Side-chain swaps in a nanobody against a RelE/StbE family toxin

The starting design is a nanobody whose three CDR loops sit against a surface of helix and strand on its target, a RelE/StbE family addiction module toxin from Neisseriaceae. Every structure and effect on binding here is a computed judgment of a predicted interface, not a measurement.

Target: MQINWSEQALSEVENIVNYIAEHNVVAALEMDDLIRNSVMILKQMPRAGRYGRVANTRELVIHRNYIVIYEIGLDSITILNVKHASQKYP

Starting nanobody: EVQLVESGGGLVQPGGSLRLSCAASGRISGFNVTAWYRQAPGKGRELVAGIKFDGGTDYADSVKGRFTISRDNAKNTLYLQMNSLRPEDTAVYYCVATPLYVDNLLSAPDENFFYWGQGTLVTVSS

Numbering runs sequentially along each chain, and residues are the nanobody's unless marked as the target's. In CDR1, R27 forms a salt bridge with target D33, S29 touches target E30, and the G30 backbone hydrogen-bonds to target N37. N32 meets target L34 and the backbone of target I62. In CDR2, F53 covers target E30, M31, L34 and H63, while D54 pairs with target R64. In CDR3, P99, L100 and F114 gather around target I41, and Y101 lies along target V61 to R64. Each design is compared with the parent sequence, the best one so far.

1. Q: Is the R27→N/G30→Y/L100→I design predicted to bind less or more avidly than the parent sequence? A: Far less avidly. Asparagine lacks the charge that pairs R27 with target D33, tyrosine adds bulk where G30 approaches target N37, and isoleucine reshapes a side chain touching target I41. No reliable pose emerges, and any of these swaps could be responsible.

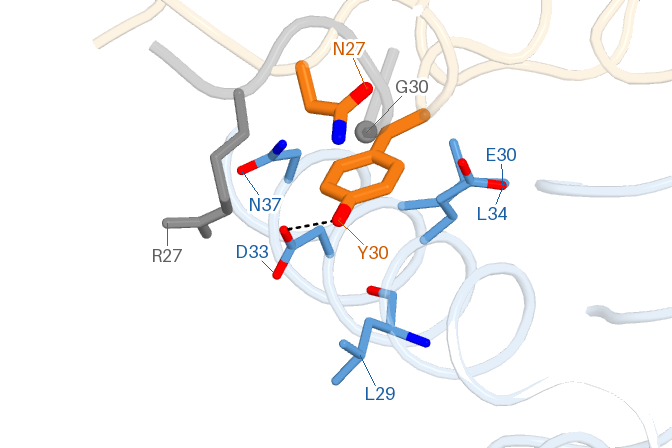
G30→Y and R27→N near target E30, D33 and N37, with old side chains gray, new ones orange and target residues blue. Dashes in these pictures mark polar contacts in a single prediction; the text follows the consensus of the predictions, so the two can differ.

2. Q: Which direction does the predicted affinity move with F31→Y? A: Upward. In CDR1, F31 only grazes target L34 and N37, whereas tyrosine settles against target N37, perhaps because a more polar ring suits that amide. Framework N73 loses its hydrogen bond to target E30, which suggests that bond is dispensable. Y31 is carried forward.

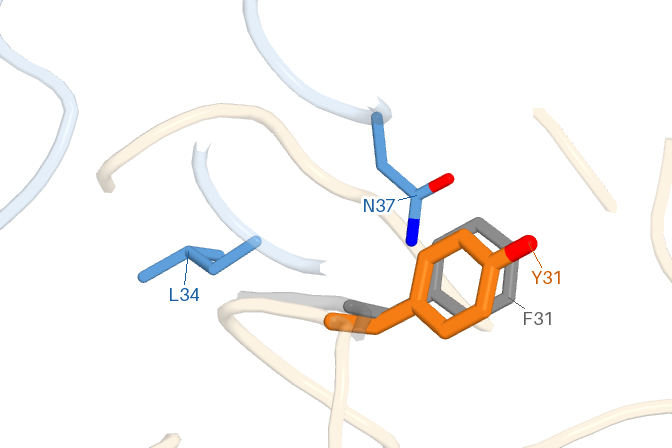
F31→Y beside target L34 and N37.

3. Q: Is modelled binding preserved, improved or reduced following G30→A/Y31→R/Y101→E? A: Greatly reduced. The swaps add a methyl group and remove a ring beside target N37, and replace the ring lying along target V61 to R64 with an acid. Lost aromatic packing is a plausible cause, but the design cannot be placed with confidence.

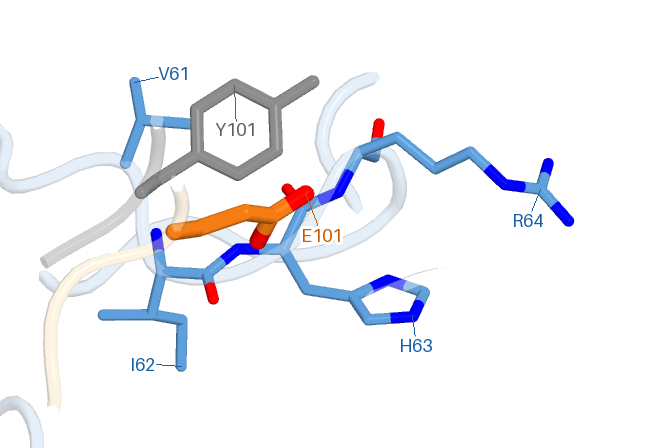
Y101→E, overlaid on the parent pose, with target V61 to R64.

4. Q: Does I28→L do anything to predicted binding at all? A: Yes, it strengthens it. Neither isoleucine nor leucine at this CDR1 position keeps a steady contact with the target, so the contacts do not explain the gain. L28 joins the parent sequence.

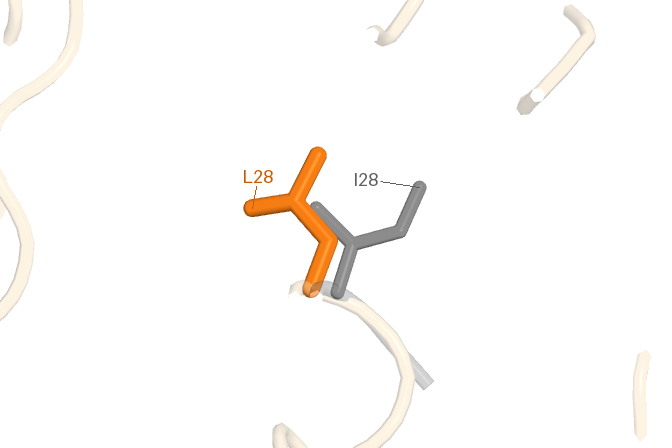
I28→L, with no target residue close enough to draw.

5. Q: Good or bad for computed binding: D58→K/D103→E/F114→P? A: Very bad. D58 in CDR2 and D103 in CDR3 have no lasting target contact, while F114 rests on target I41 and M45. A charge reversal, a longer acid and a stiffer backbone arrive together, and the design has no dependable pose to help tell their effects apart.

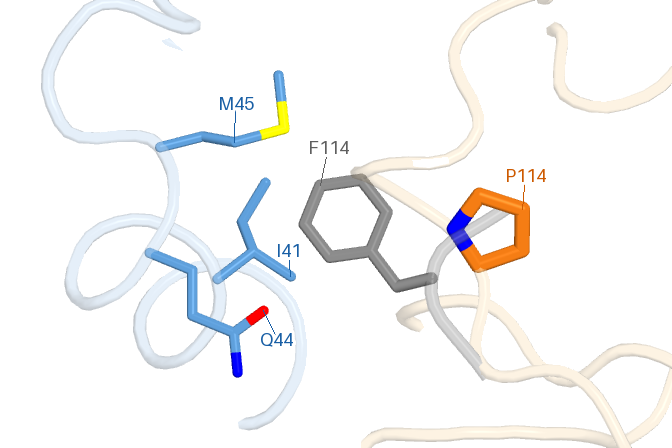
F114→P, overlaid on the parent pose, with target I41, Q44 and M45.

6. Q: Should we expect the N32→F design to bind less or more avidly? A: Much less avidly, with no convincing placement on the target. N32 leans on target L34 and hydrogen-bonds to the backbone of target I62. A phenyl ring cannot offer such a bond and needs more room, so this site probably calls for a compact polar group.

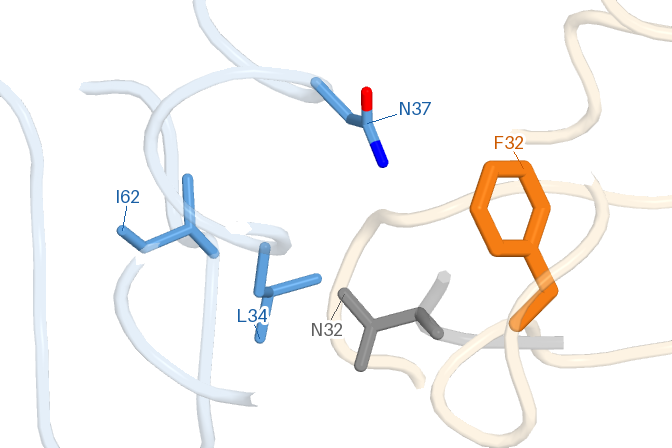
N32→F among target L34, N37 and I62.

7. Q: Which way does the computed affinity move with K52→E/D103→E/F114→P? A: Sharply downward. Neither K52 in CDR2 nor D103 steadily touches the target, while proline replaces the ring on target I41 and M45. The pose becomes uncertain. Reversing a charge next to F53 might disturb CDR2, but that swap is not tested alone.

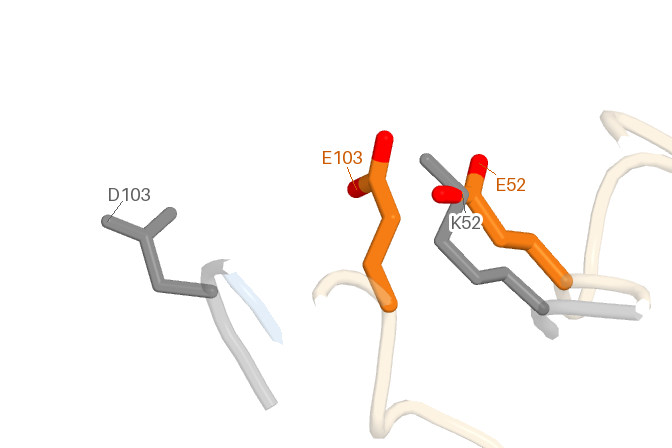
D103→E and K52→E, overlaid on the parent pose, with no target residue near enough to draw.

8. Q: Is predicted binding preserved, improved or reduced following P109→R/D110→S/F114→P? A: Improved. CDR3 positions 109 and 110 make no steady target contact before or after. P114 still touches target I41 but gives up target M45, which L100 picks up. Proline is thus tolerated here in this company, despite appearing in designs 5 and 7. No single swap can take the credit, and all three are kept.

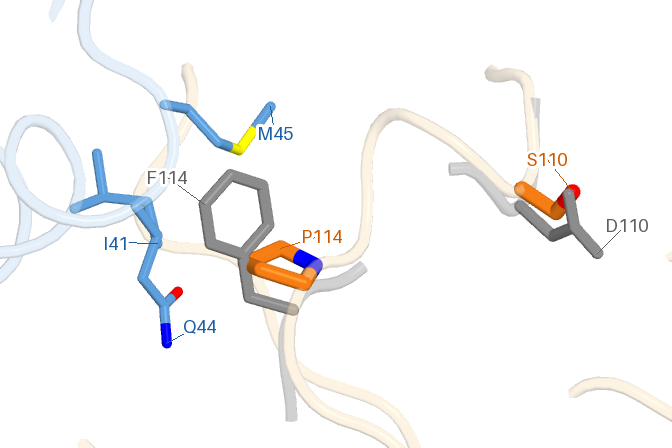
F114→P and D110→S with target I41, Q44 and M45.

9. Q: Does R27→K/L100→H/Y101→R do anything to modelled binding? A: Yes, it weakens it severely, leaving no trustworthy pose. Lysine keeps the charge facing target D33 but has less reach, and histidine puts a polar ring where leucine meets target M45. Arginine replaces the Y101 ring with a positive charge near target R64. Each could contribute.

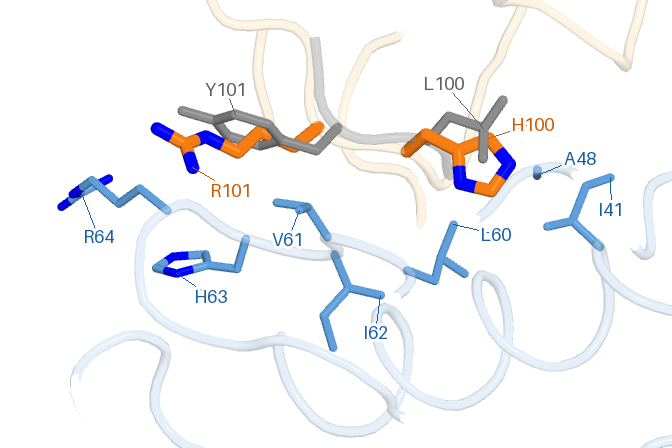
Y101→R and L100→H, overlaid on the parent pose, with target I41, A48 and L60 to R64.

10. Q: Good or bad for predicted binding: D54→E/D103→E/S110→D? A: Neither; it stays about the same. D54 by now only brushes target R64, and the longer glutamate hydrogen-bonds to target H63. Positions 103 and 110 remain without steady contacts. A new hydrogen bond need not bring a net gain, perhaps because its partners must give up water. The parent sequence stands.

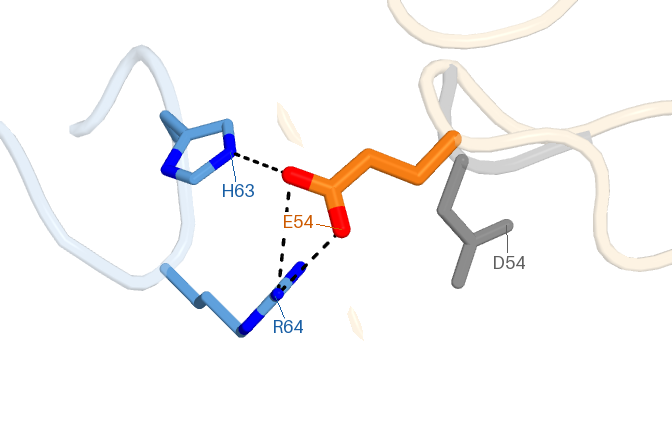
D54→E beside target H63 and R64.

11. Q: Is the Y31→H/N32→W/P99→Y design predicted to hold the target less or more avidly? A: Far less avidly. In the parent sequence, Y31 touches target N37, N32 bonds to target I62, and P99 nestles against target N37, S38 and I41. Large rings at 32 and 99 may overcrowd this area, although no credible pose is available to confirm it.

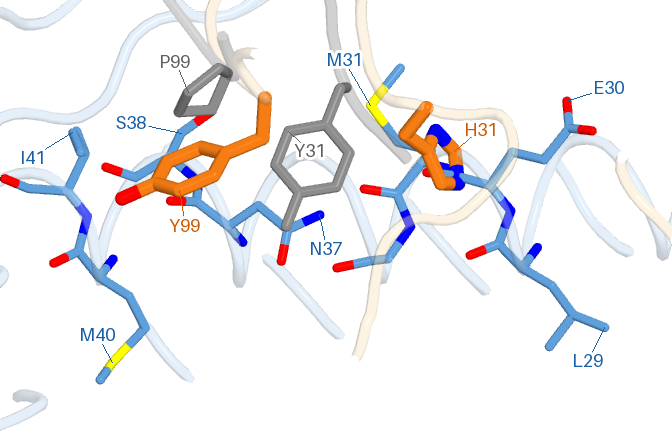
P99→Y and Y31→H, overlaid on the parent pose, with target residues including N37, S38 and I41.

12. Q: Where does the expected affinity go with Y31→F/F53→S/Y101→N? A: Steeply downward, and the placement is unresolved. The first swap undoes the change made in design 2. The others put small polar groups in place of the rings covering target M31 and L34 and target V61 to R64, which likely removes much of the buried surface.

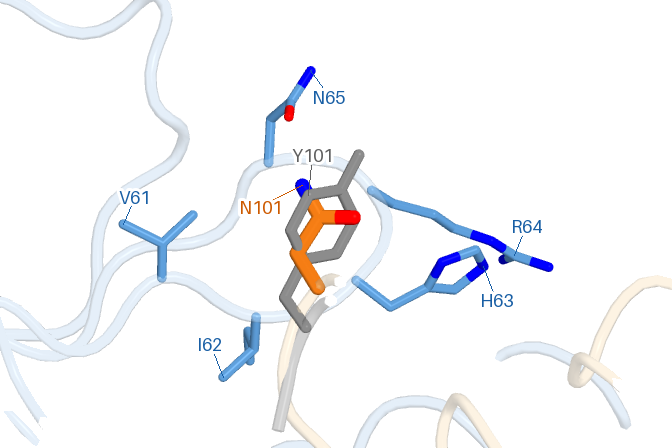
Y101→N with target V61 to N65.

13. Q: Is computed binding preserved, improved or reduced following P99→Q? A: Reduced. Glutamine still touches target N37, S38 and I41, but the hydrogen bond from this position's backbone to target S38 disappears. N32 also slips off target L34, and P114 off target I41. New contacts, from S29 to target D33 and from D54 to target H63, do not compensate. Proline's rigidity may hold CDR3 in a shape that fits.

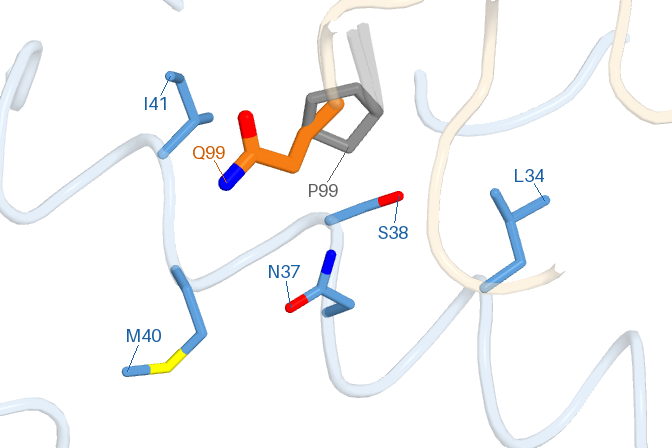
P99→Q with target L34, N37, S38 and I41.

14. Q: Does D58→K by itself do anything to predicted binding? A: Yes, it weakens it drastically, and the nanobody finds no assured position. D58 has no steady target contact, so the contacts offer no explanation, though the acid may support CDR2 from within. This swap could have been enough to account for design 5.

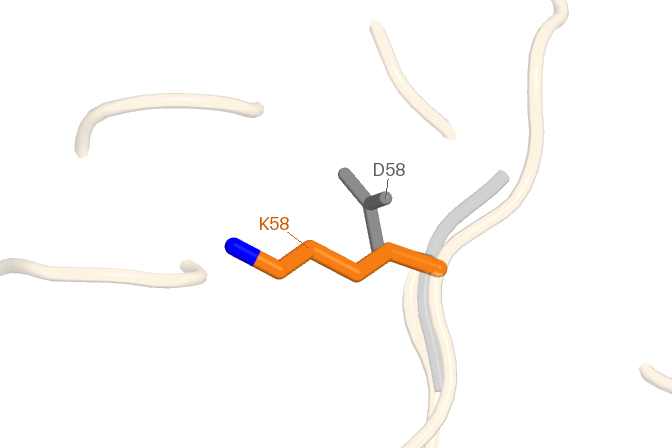
D58→K, overlaid on the parent pose, with no target residue in drawing range.

15. Q: Good or bad for modelled binding: Y115→F? A: Very bad. In the parent sequence, Y115 of CDR3 rests against target I41. Phenylalanine keeps the ring and drops only the hydroxyl, yet the pose is no longer reliable. The hydroxyl seems to matter, although no hydrogen bond to the target shows why.

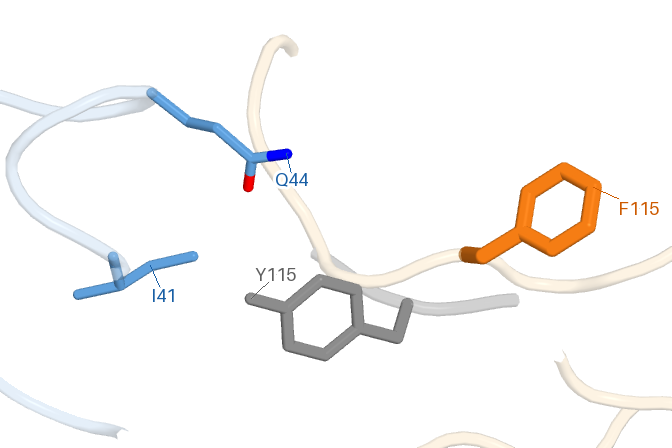
Y115→F, overlaid on the parent pose, with target I41 and Q44.

16. Q: Is the S29→A/G30→K/Y115→R design expected to bind less or more avidly? A: Much less avidly. A29 still touches target E30, and K30 keeps the backbone bond to target N37 while adding contact with target D33 and N37. L100 regains target I41, but R115 and P114 both let go of it. Y31 also loses its packing against target N37, as does P99 against target S38. These losses appear to outweigh the gains, without singling out one swap.

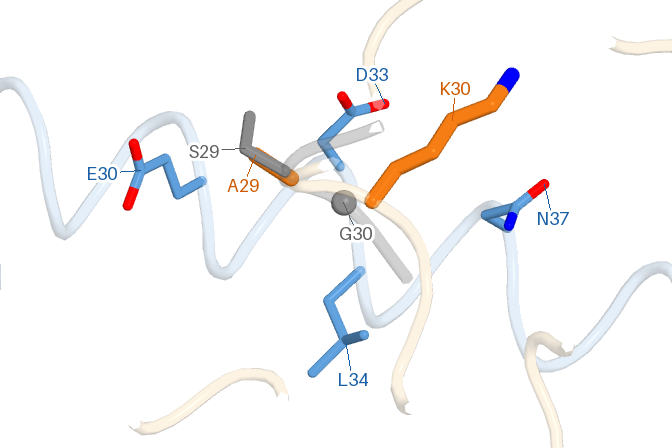
G30→K and S29→A with target E30, D33, L34 and N37.

17. Q: Which direction does the predicted affinity take with T57→I/V102→I/N112→D? A: Upward. Position 57 in CDR2 becomes more hydrophobic, while in CDR3 position 102 grows slightly and 112 gains a negative charge. None steadily touches the target before or after, so the contacts leave the gain unexplained. All three swaps are carried forward.

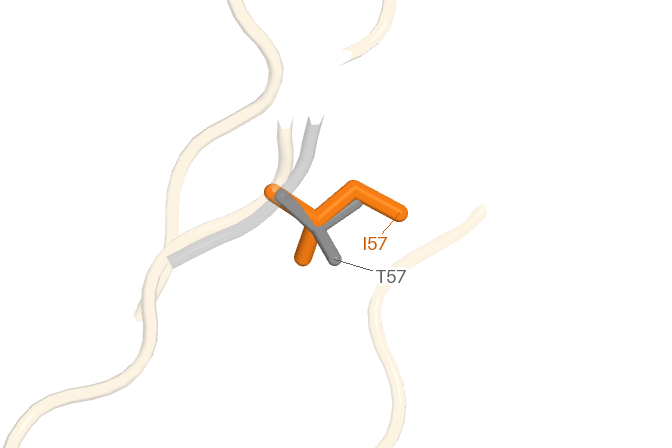
T57→I, with no target residue close enough to show.

18. Q: Is modelled binding preserved, improved or reduced following Y101→W? A: Greatly reduced. Tyrosine lies along target V61, I62, H63 and R64, whereas tryptophan yields no well-defined complex. Being aromatic is apparently not enough: the wider indole may not fit, or the hydroxyl may be missed.

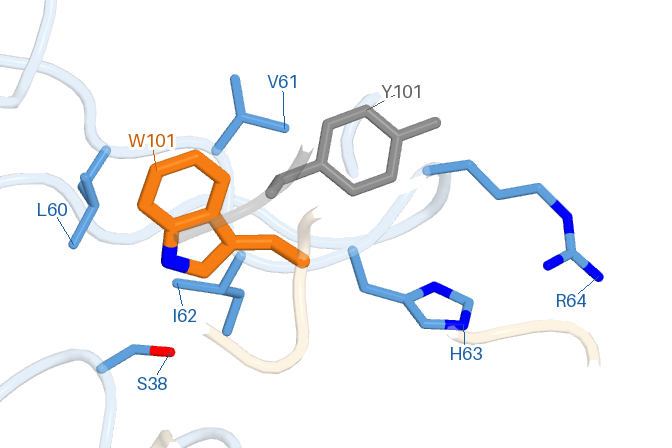
Y101→W, overlaid on the parent pose, with target S38 and L60 to R64.

The best overall is design 17, which carries I28→L/F31→Y/T57→I/V102→I/P109→R/D110→S/N112→D/F114→P. Its interface is confidently modelled, and it is predicted to bind far better than the starting design.

Final nanobody: EVQLVESGGGLVQPGGSLRLSCAASGRLSGYNVTAWYRQAPGKGRELVAGIKFDGGIDYADSVKGRFTISRDNAKNTLYLQMNSLRPEDTAVYYCVATPLYIDNLLSARSEDFPYWGQGTLVTVSS

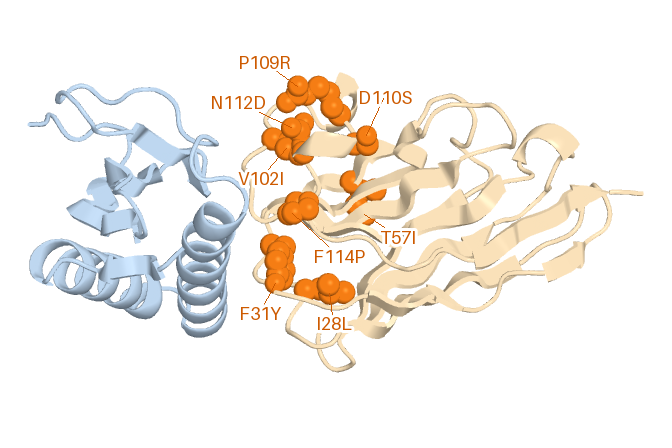
The whole final complex, with the target pale blue, the nanobody pale orange and side chains that differ from the start as orange spheres.

For this target, the predictions favor a binder with phenylalanine at 53, spanning target E30, M31, L34 and H63, and tyrosine at 101, along target V61 to R64. They favor a compact asparagine at 32, bonding to the backbone of target I62. Along the target's helix, they keep the positive R27 opposite target D33, the small S29 at target E30, G30 and Y31 at target N37, and the rigid P99 at target S38. The hydrophobic target I41 and M45 are served by P99, L100, P114 and, where it makes contact, Y115.

The predictions argue against phenylalanine at 32, glutamine at 99 and lysine at 58, and even against the mild-looking Y101→W and Y115→F. Every design that alters R27, G30, F53 or L100 also fares badly, though always alongside other swaps. The predicted gains come from leaving that core intact, placing tyrosine at 31, and varying loop positions that mostly have no direct hold on the target.